Mutating an antibody Fv against a KfrA DNA-binding domain

The target was a KfrA N-terminal DNA-binding domain-containing protein from Comamonadaceae. Its site ran from a helix across short strands and the adjoining loops. All structures were predicted, and every verdict on binding came from computed assessment of those structures, not from measurement.

Target sequence: MANYDTQIMVYLSKVGGSTTGTIANYVRPMFGHSARTHSAFIRTRLLALQKEGKVAPMDELKPVAWVRLTDG

Starting Fv: VH: EVQLLESGPELVRLGASVKVSCKASGYTFTHHSMYWVKQSHGKSLEWIGYIFPYNGKTSYNQKFKGKATLTVDKSSSTAFMHLNSLTSEDSAVYYCARAGFTEDDYGILDYWGQGTSVTVSS VL: DIVMTQAAPSVPVTPGESVSISCRSSKSLLDYEGDQALYWFLQRPGQSPQLLIYRASNRYSGVPDRFSGSGSGTAFTLRISKVEAEDVGVYYCMQRLEYPLTFGGGTKLDVK

Folding the sequences together gives this model.
């Protein structure tokens, strides 16, 4: 969990904002996970990071872009 | 607790402008987009647009482009909606609504202001 | 724009009975992530809307379990079991698949 969250946060620091799908391409999937399962996992981590105040979605519905928050 | 407190009722003349405010408390204002919704008397709800206070990003329903302008004041945790060139069709209750989240969704309109009644008179 | 249709403008109900409220969309609300982008709100008399159901079937925090949502694609249902007097108001569906966000016309629950 923490290893994947760190990879997400590092990536978002580099690019300023990105979609779940693009983040999923950057972060290596767990062994045996399909692309769909991996993307769903990344979404779950983004929601957890949002709860911690570290990311937020920029409500562009197609696609939703996540930004790293400097205050969290 | 999250609260959204809107400004009071407005009675305005045809062709005038009005600015509705929505003061947020109980959460980090910059971390949640603010949506605006119109409800004409006896009619359904219409999405006007949103503003993301973190960076000022806005998006508008095409129907309201040129009519509504959304802004924020981060220092007072307040969102604003400016309506110009008012006609009788602009008479409605206007809501602000926060984009929140759950464990498995985001962008949900989980807290709403009490509504601001705007009445346009000739 | 996606048109959201609630065919019944009003539904009378007796406390203790169950009721279903229908909502249809002009296009499938299934998104790329496999979620139904359909939301239900209640507006009680004199109040602002409040969220009841997100993603078609999930109760928002604090919503009693007598409220349930179902459906997929273009057809959705809000069911209220054992209706109580406090359930009076207008129920709206909303799609969040694409902008502009659009709402159904509302269904008034008239508790007798």
């Amino acid at each position: 969990m923490a290893n994947y969250d760190t990879q997400i946060m590092v990536y978002l620091s580099k690019v300023g904002g990105s979609t779940t799908g693009t983040i999923a391409n950057y972060v290596r999937p767990m062994f045996g996970h399909s692309a769909r399962t991996h993307s769903a996992f990344i979404r779950t981590r983004l929601l957890a990071l949002q709860k911690e105040g570290k990311v937020a979605p920029m409500d562009e519905l197609k696609p939703v872009a996540w930004v790293r928050l400097t205050d969290g | 607790e999250v609260q959204l407190l809107e400004s009071g009722p407005e009675l305005v003349r045809l062709g005038a402008s009005v600015k509705v405010s929505c003061k947020a408390s109980g959460y980090t204002f910059t971390h949640h987009s603010m949506y605006w919704v119109k409800q004409s008397h006896g009619k359904s709800l219409e999405w006007i647009g949103y503003i993301f206070p973190y960076n000022g990003k806005t998006s508008y329903n095409q129907k309201f482009k040129g009519k509504a302008t959304l802004t924020v004041d981060k220092s007072s945790s307040t969102a604003f909606m400016h309506l110009n060139s008012l006609t009788s069709e602009d008479s409605a209750v206007y809501y602000c609504a926060r984009a929140g989240f759950t464990e498995d969704d985001y962008g949900i309109l989980d807290y709403w202001g009490q509504g601001t009644s705007v009445t346009v008179s000739s | 724009d996606i048109v959201m249709t609630q065919a019944a403008p009003s539904v009378p109900v007796t406390p203790g009975e169950s009721v279903s409220i229908s909502c249809r969309s002009s296009k499938s609300l299934l998104d790329y992530e496999g979620d139904q982008a359909l939301y239900w709100f209640l507006q009680r008399p004199g109040q602002s809307p409040q969220l009841l159901i997100y993603r078609a079937s999930n109760r928002y925090s604090g919503v009693p379990d007598r409220f349930s949502g179902s459906g997929s694609g273009t057809a959705f249902t809000l069911r209220i079991s054992k209706v109580e007097a406090e359930d009076v108001g207008v129920y709206y569906c909303m799609q969040r698949l694409e902008y502009p966000l659009t709402f159904g016309g509302g269904t008034k629950l008239d508790v007798k």

Numbering is sequential along each chain. Antibody residues are marked VH or VL, and unmarked residues belong to the target. The helix presented Arg43, Leu47, Gln50 and Lys51, a loop ran from Met58 to Val64, and Ala56, Val67 and Leu69 offered a hydrophobic patch. Each mutant was made from the running best, initially the starting Fv, and compared with it.

1. The first mutant combined VH Tyr50→Lys in CDR-H2 with VL Leu101→Trp in CDR-L3. The tyrosine had packed against Asp59 and hydrogen-bonded to its backbone, while the leucine grazed Leu61. Predicted binding was essentially unchanged, and the starting Fv was kept. The lysine still lay against Asp59 but bonded to the Met58 backbone, and the tryptophan met Glu60, apparently an even exchange.

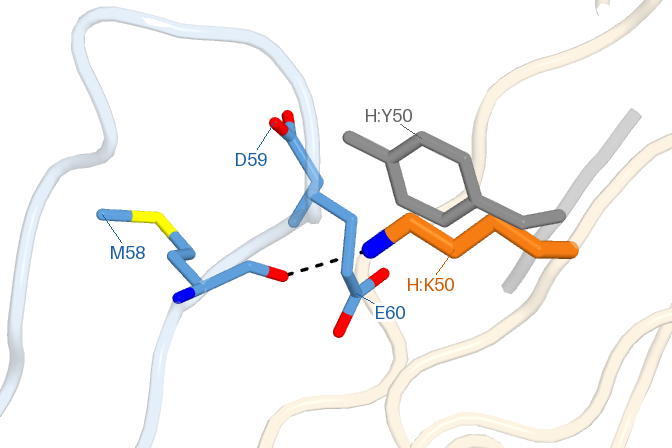
VH Tyr50→Lys is shown near Met58, Asp59 and Glu60, with the old side chain gray, the new one orange and target residues blue. Dashes in these pictures mark polar contacts in a single prediction; the text follows the consensus of the predictions, so the two can differ.

2. VH Phe52→Asp and VH Tyr54→Phe in CDR-H2 were joined by VL Asp35→Ser. VH Phe52 had rested on Ala56, Met58 and Val67; VH Tyr54 had packed on Leu69 and bonded to the Thr70 backbone; VL Asp35 had brushed Arg43. A large loss was predicted. No reliable pose emerged, but a carboxylate would plausibly suit the hydrophobic patch poorly.

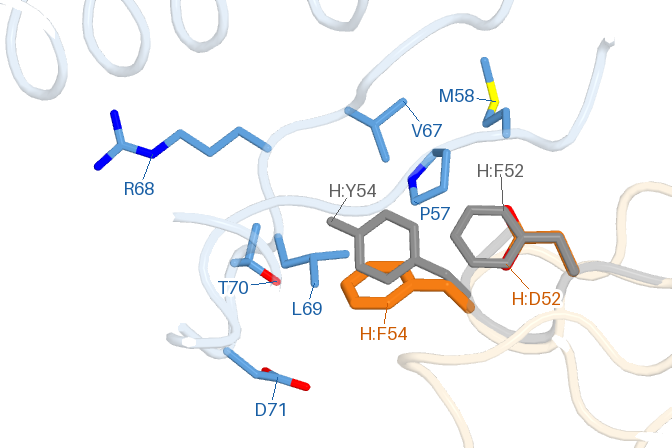
VH Phe52→Asp and VH Tyr54→Phe are overlaid on the earlier pose near Met58, Val67, Leu69 and Thr70.

3. VH Thr30→Ser accompanied two CDR-H3 mutations, VH Phe101→Leu and VH Gly107→Pro. The phenylalanine had lain against Gln50 and Lys51, while the threonine and glycine scarcely reached Asp71 and Asp59, respectively. This mutant was expected to be a weaker binder. Its placement was uncertain; leucine may have covered less of the helix, or proline may have distorted the loop.

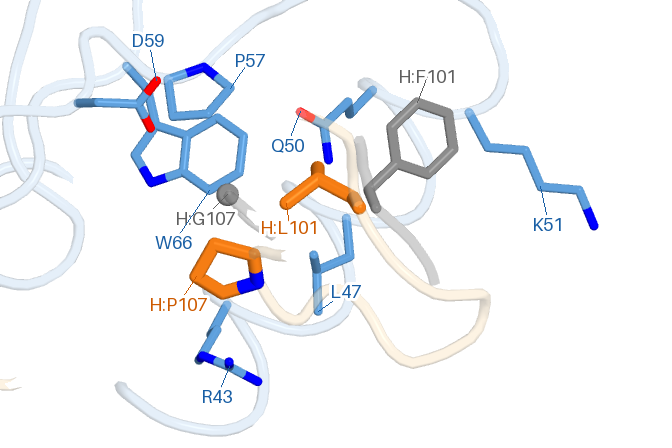
VH Phe101→Leu and VH Gly107→Pro are superimposed on the earlier pose beside Gln50, Lys51 and Asp59.

4. VH Tyr54→Gly removed the ring on Leu69, and VL Arg96→Gln replaced a CDR-L3 residue that formed a salt bridge with Asp59 and touched Leu61. The pair was predicted to impair binding severely. Without a dependable model, lost packing and lost charge pairing both remained possible causes.

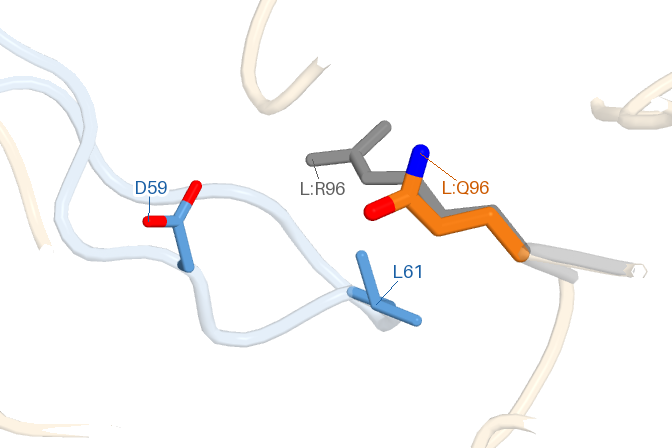
VL Arg96→Gln is overlaid on the earlier pose near Asp59 and Leu61.

5. VH Thr102→Ile, at a marginal contact with Leu47, was paired with VL Glu33→Gly in CDR-L1, where the glutamate had packed against Arg43 and formed a salt bridge with it. The mutant was predicted to bind far worse and could not be placed with confidence. Removing the arginine's acidic partner was the likelier cause.

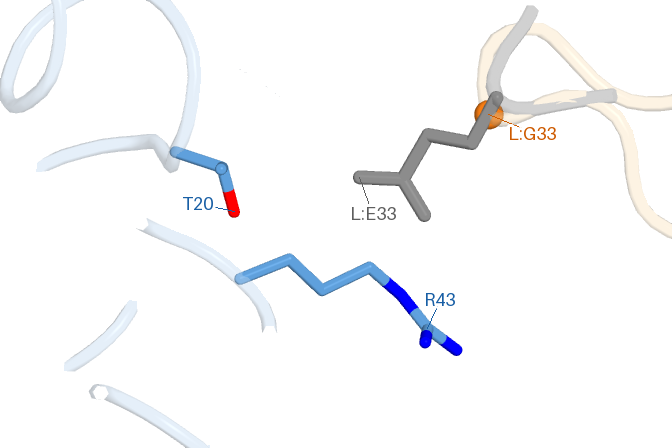
VL Glu33→Gly is set on the earlier pose beside Thr20 and Arg43.

6. The next mutant carried VH Tyr35→Val, VH Asp105→Tyr and VH Tyr106→Phe. VH Tyr35 had packed on Asp59, VH Asp105 had skimmed Arg43 and Leu47, and VH Tyr106 had nestled among Leu47, Pro57, Val64 and Trp66. The result was a predicted loss, with no trustworthy pose. Valine may have been too short to reach the acidic loop, although no mutation was tested alone.

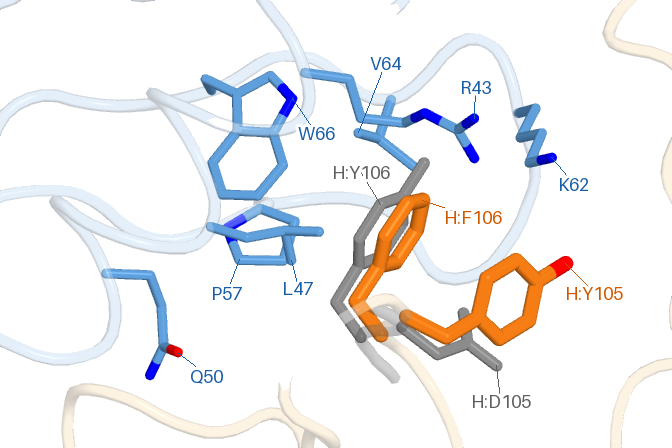
VH Tyr106→Phe and VH Asp105→Tyr appear with Arg43, Leu47, Pro57, Val64 and Trp66.

7. VH Ser33→Pro altered a light contact with Asp59, VH Tyr54→Leu changed the residue on Leu69 and Thr70, and VL Arg55→Lys exchanged a positive side chain near the like-charged Arg43. A much weaker binder was expected. The binding mode was unresolved, but leucine lacked tyrosine's ring and hydroxyl, and proline could have strained CDR-H1.

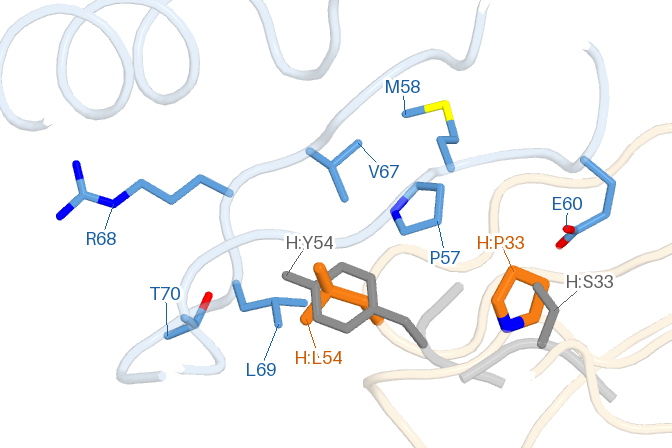
VH Tyr54→Leu and VH Ser33→Pro are drawn with Met58, Glu60, Leu69 and Thr70.

8. VH Tyr54→Asn and VH Tyr106→Trp replaced the tyrosines that packed on Leu69 and between Leu47 and Trp66, respectively. Binding was predicted to be much worse, and no convincing complex formed. Asparagine offered little hydrophobic surface, while tryptophan may have been too bulky for its niche.

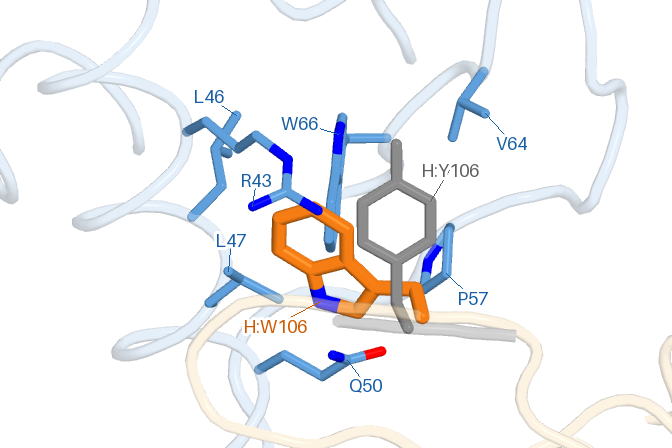
VH Tyr106→Trp is overlaid on the earlier pose among Leu47, Pro57, Val64 and Trp66.

9. VH Tyr106→Asp changed the ring in that same niche, and VL Arg96→Lys changed the salt-bridge partner of Asp59. Together they gave a large predicted loss. Although the pose was in doubt, burying an acid among nonpolar residues was probably costly, and lysine might not have matched arginine's reach.

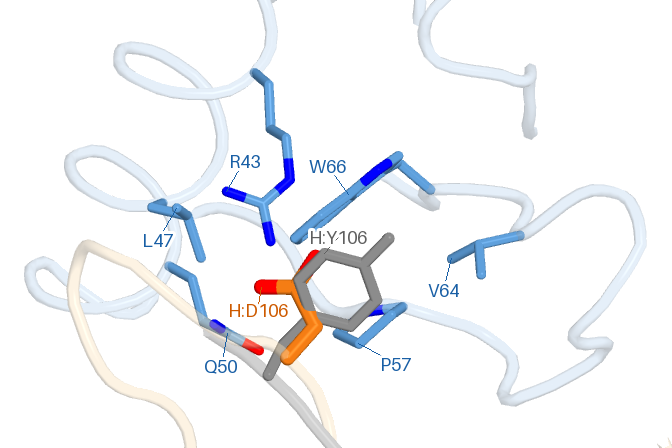
VH Tyr106→Asp is superimposed on the earlier pose near Leu47, Pro57, Val64 and Trp66.

10. VH Asn55→Phe and VH Glu103→Asp replaced residues in faint contact with Met58 and Leu47, respectively. They came with VL Tyr99→Leu, whose tyrosine had packed on Asp59 and Leu61 and bonded to the Asp59 backbone. The mutant was predicted to bind better and became the running best. VH Phe55 covered Met58 and Val67, VH Asp103 formed a salt bridge with Lys51, and VL Leu99 met Glu60, as did VH Tyr35 and VH Tyr50. Added hydrophobic cover and charge pairing may together have outweighed the lost hydrogen bond.

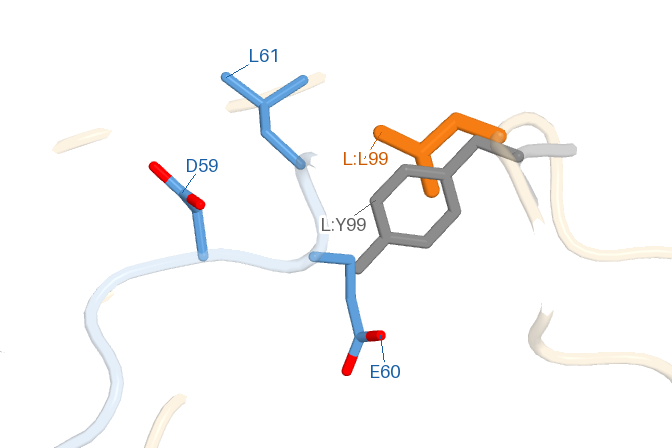
VL Tyr99→Leu is shown beside Asp59, Glu60 and Leu61.

11. VH Tyr54→Arg, VH Tyr106→Leu and VL Tyr32→His replaced three tyrosines. The first had engaged Leu69 and Thr70, the second the niche by Pro57, and the third Lys62 and Pro63. The mutations were predicted to impair binding greatly, leaving no credible pose. Loss of aromatic packing at the VH positions was a reasonable suspect.

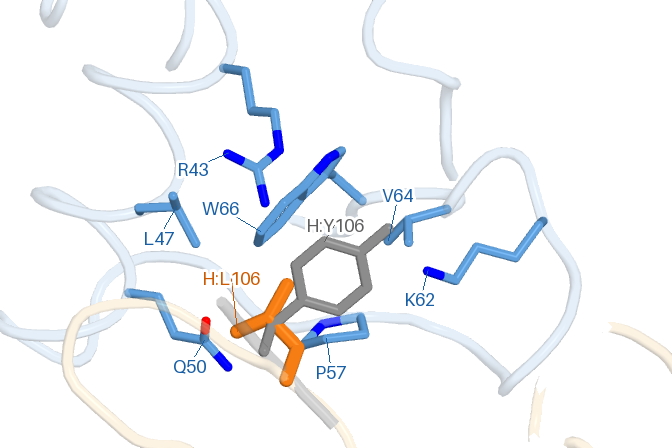
VH Tyr106→Leu is drawn with Leu47, Pro57, Val64 and Trp66.

12. VH Ala99→Leu, at a position without steady target contact, was combined with VL Glu33→Tyr at the Arg43 salt bridge and the reversion VL Leu99→Tyr beside Glu60. This was expected to be a far weaker binder, and its orientation was unsettled. Tyrosine could not supply the charge of VL Glu33, and the added leucine may have crowded the base of CDR-H3.

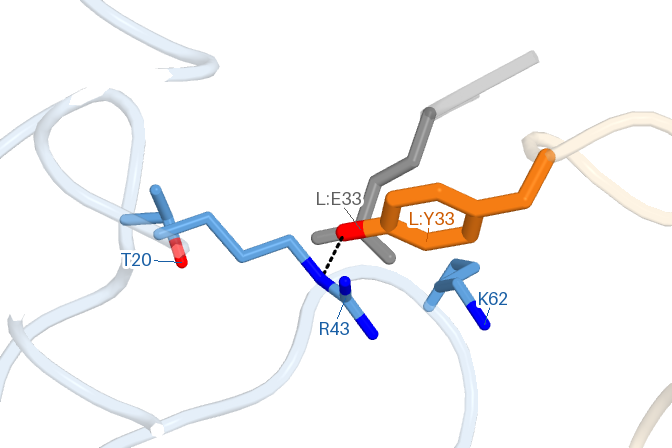
VL Glu33→Tyr appears near Thr20, Arg43 and Lys62.

13. VL Tyr32→Asp changed the CDR-L1 residue lying on Lys62 and Pro63, while VL Leu97→Val shortened one that just reached Lys62. A gain was predicted, and both were carried forward. The new residues kept those contacts, though VL Leu99 left Glu60. Lys62 gained salt bridges with VL Asp31 and VL Glu33 and a hydrogen bond with VH Tyr106, suggesting an indirect benefit from a more acidic, less bulky loop.

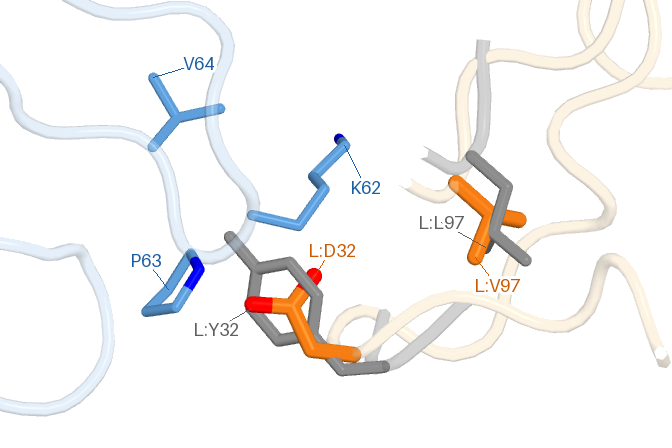
VL Tyr32→Asp and VL Leu97→Val are shown with Lys62, Pro63 and Val64.

14. VH Ala99→Leu and VL Glu33→Tyr were tried again, now with VL Asp32→Glu. The alanine had grazed Glu60, the aspartate had packed on Lys62 and Pro63, and the glutamate had paired with both Arg43 and Lys62. The predicted loss was large, with no secure pose. The mutations shared with mutant 12 were the natural suspects, but their effects could not be separated.

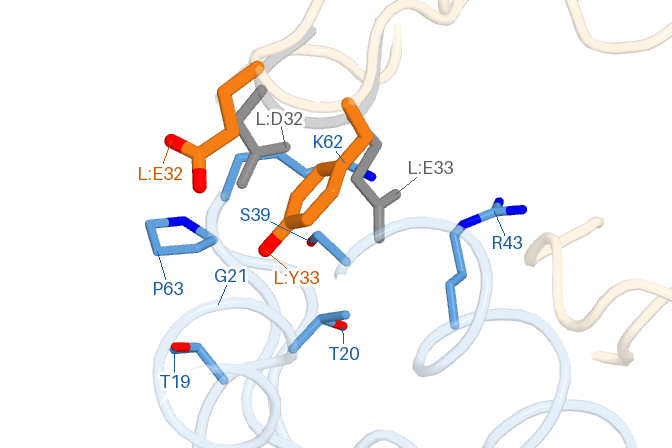
VL Glu33→Tyr and VL Asp32→Glu are overlaid on the earlier pose near Arg43, Lys62 and Pro63.

15. CDR-H3 received VH Asp104→Trp, VH Asp105→Asn and VH Gly107→Lys. VH Asp104 had bonded to Arg43 through its own backbone, VH Asp105 had formed a salt bridge with that arginine, and the glycine had brushed Glu60. The mutant was predicted to bind much worse. No firm model was obtained; added bulk and a shift toward positive charge may have disrupted the loop's fit against the basic helix.

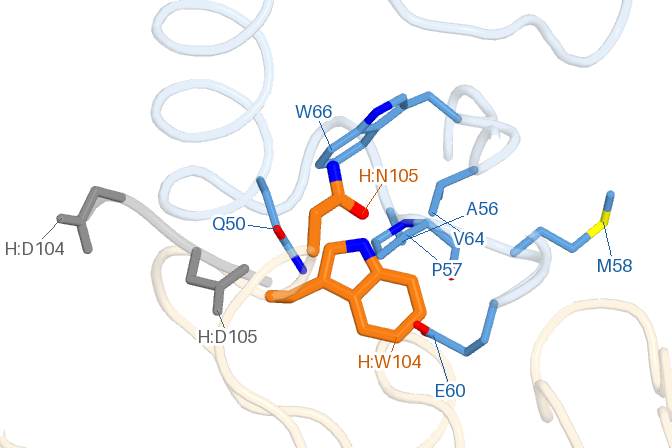
VH Asp104→Trp and VH Asp105→Asn are set on the earlier pose, with Gln50, Pro57, Glu60 and Trp66 drawn.

16. VH Tyr35→Lys, VH Phe52→Met and VH Asp105→Val were made together. The tyrosine had packed against and bonded to Glu60, the phenylalanine had covered Ala56, Met58, Val67 and Leu69, and the aspartate had paired with Arg43. A far weaker binder was expected. VH Lys35 formed a salt bridge with Glu60, but the methionine only skimmed Ala56, Pro57 and Met58, and the valine merely grazed Leu47. Bonds from VH Asp103 to Lys51 and VH Tyr106 to Lys62 also vanished. The new ion pair apparently could not offset these losses and the poorer packing.

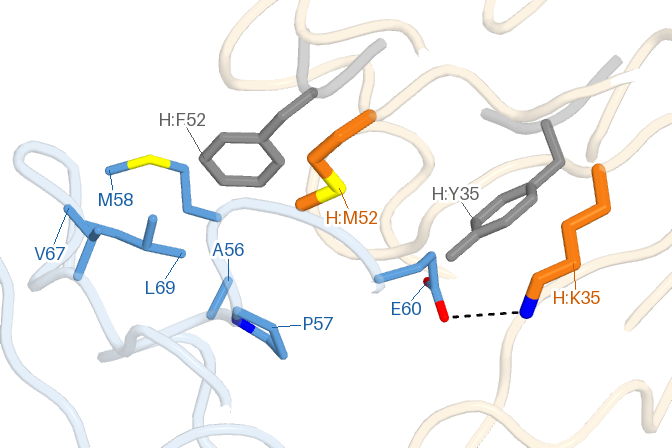
VH Phe52→Met and VH Tyr35→Lys are shown with Ala56, Met58, Glu60, Val67 and Leu69.

17. VH Asp105→Phe replaced a salt-bridge partner of Arg43, VL Glu33→Asp shortened the acid shared by Arg43 and Lys62, and VL Asn58→Asp changed a CDR-L2 residue with no lasting target contact. The combination was predicted to improve binding and became the running best. VL Asp33 kept the bridge to Arg43 alone, VH Phe105 lightly touched Leu47 and Lys62, and VL Asp58 stayed clear. VH Ser33 gained a hydrogen bond to Glu60 and VH Phe55 moved from Met58 to Leu69, while VH Phe52 lost Met58 and Val67. These mixed changes did not clearly explain the gain.

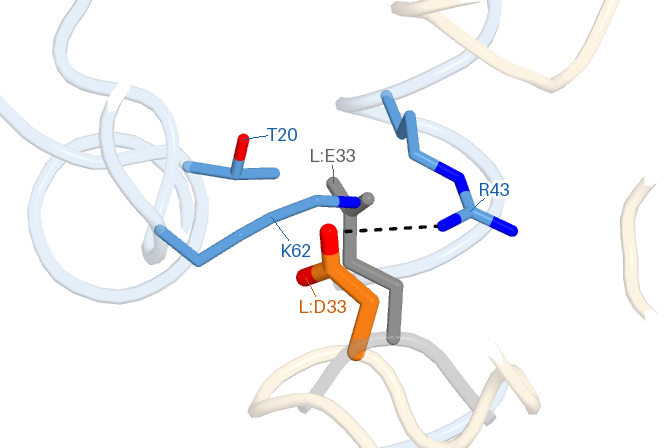
VL Glu33→Asp is shown beside Thr20, Arg43 and Lys62.

Mutant 17 was the best overall, with a confidently modelled interface and far better predicted binding than the starting Fv. It carried VH Asn55→Phe, Glu103→Asp and Asp105→Phe, together with VL Tyr32→Asp, Glu33→Asp, Asn58→Asp, Leu97→Val and Tyr99→Leu.

Final Fv: VH: EVQLLESGPELVRLGASVKVSCKASGYTFTHHSMYWVKQSHGKSLEWIGYIFPYFGKTSYNQKFKGKATLTVDKSSSTAFMHLNSLTSEDSAVYYCARAGFTDDFYGILDYWGQGTSVTVSS VL: DIVMTQAAPSVPVTPGESVSISCRSSKSLLDDDGDQALYWFLQRPGQSPQLLIYRASDRYSGVPDRFSGSGSGTAFTLRISKVEAEDVGVYYCMQRVELPLTFGGGTKLDVK

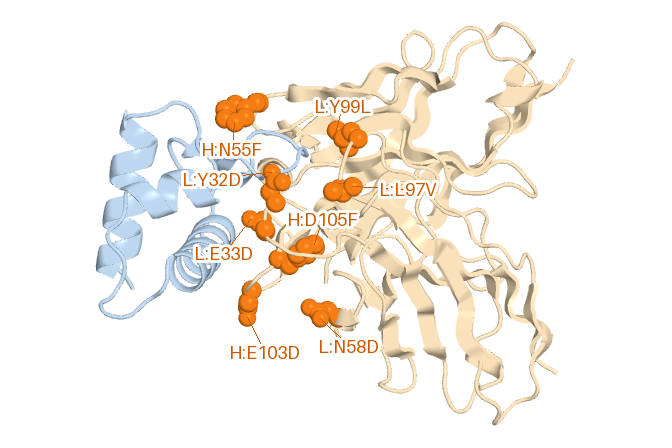
The final complex is shown with the target pale blue, the binder pale orange and side chains that differ from the start as orange spheres.

The predictions favored aromatic cover for the target's nonpolar surfaces: VH Phe52, Tyr54 and Phe55 over the patch of Ala56, Val67 and Leu69, VH Phe101 along the helix, and VH Tyr106 by Pro57. They favored an acidic CDR-L1, with VL Asp33 and Asp35 facing Arg43 and VL Asp31 facing Lys62. Glu60 was best served by hydrogen-bond donors at VH Ser33, Tyr35, Tyr50 and Tyr106 and by the positive charge of VL Arg96.

Because mutations always came in groups, the cautions are inferences. Every mutant that replaced VH Phe52, VH Tyr54, VH Tyr106 or VL Arg96, or removed the charge at VL position 33, was predicted to bind worse, whereas the acid at VH position 105 was dispensable. The models thus favored keeping those rings and charged partners, and avoiding acids on the hydrophobic surfaces.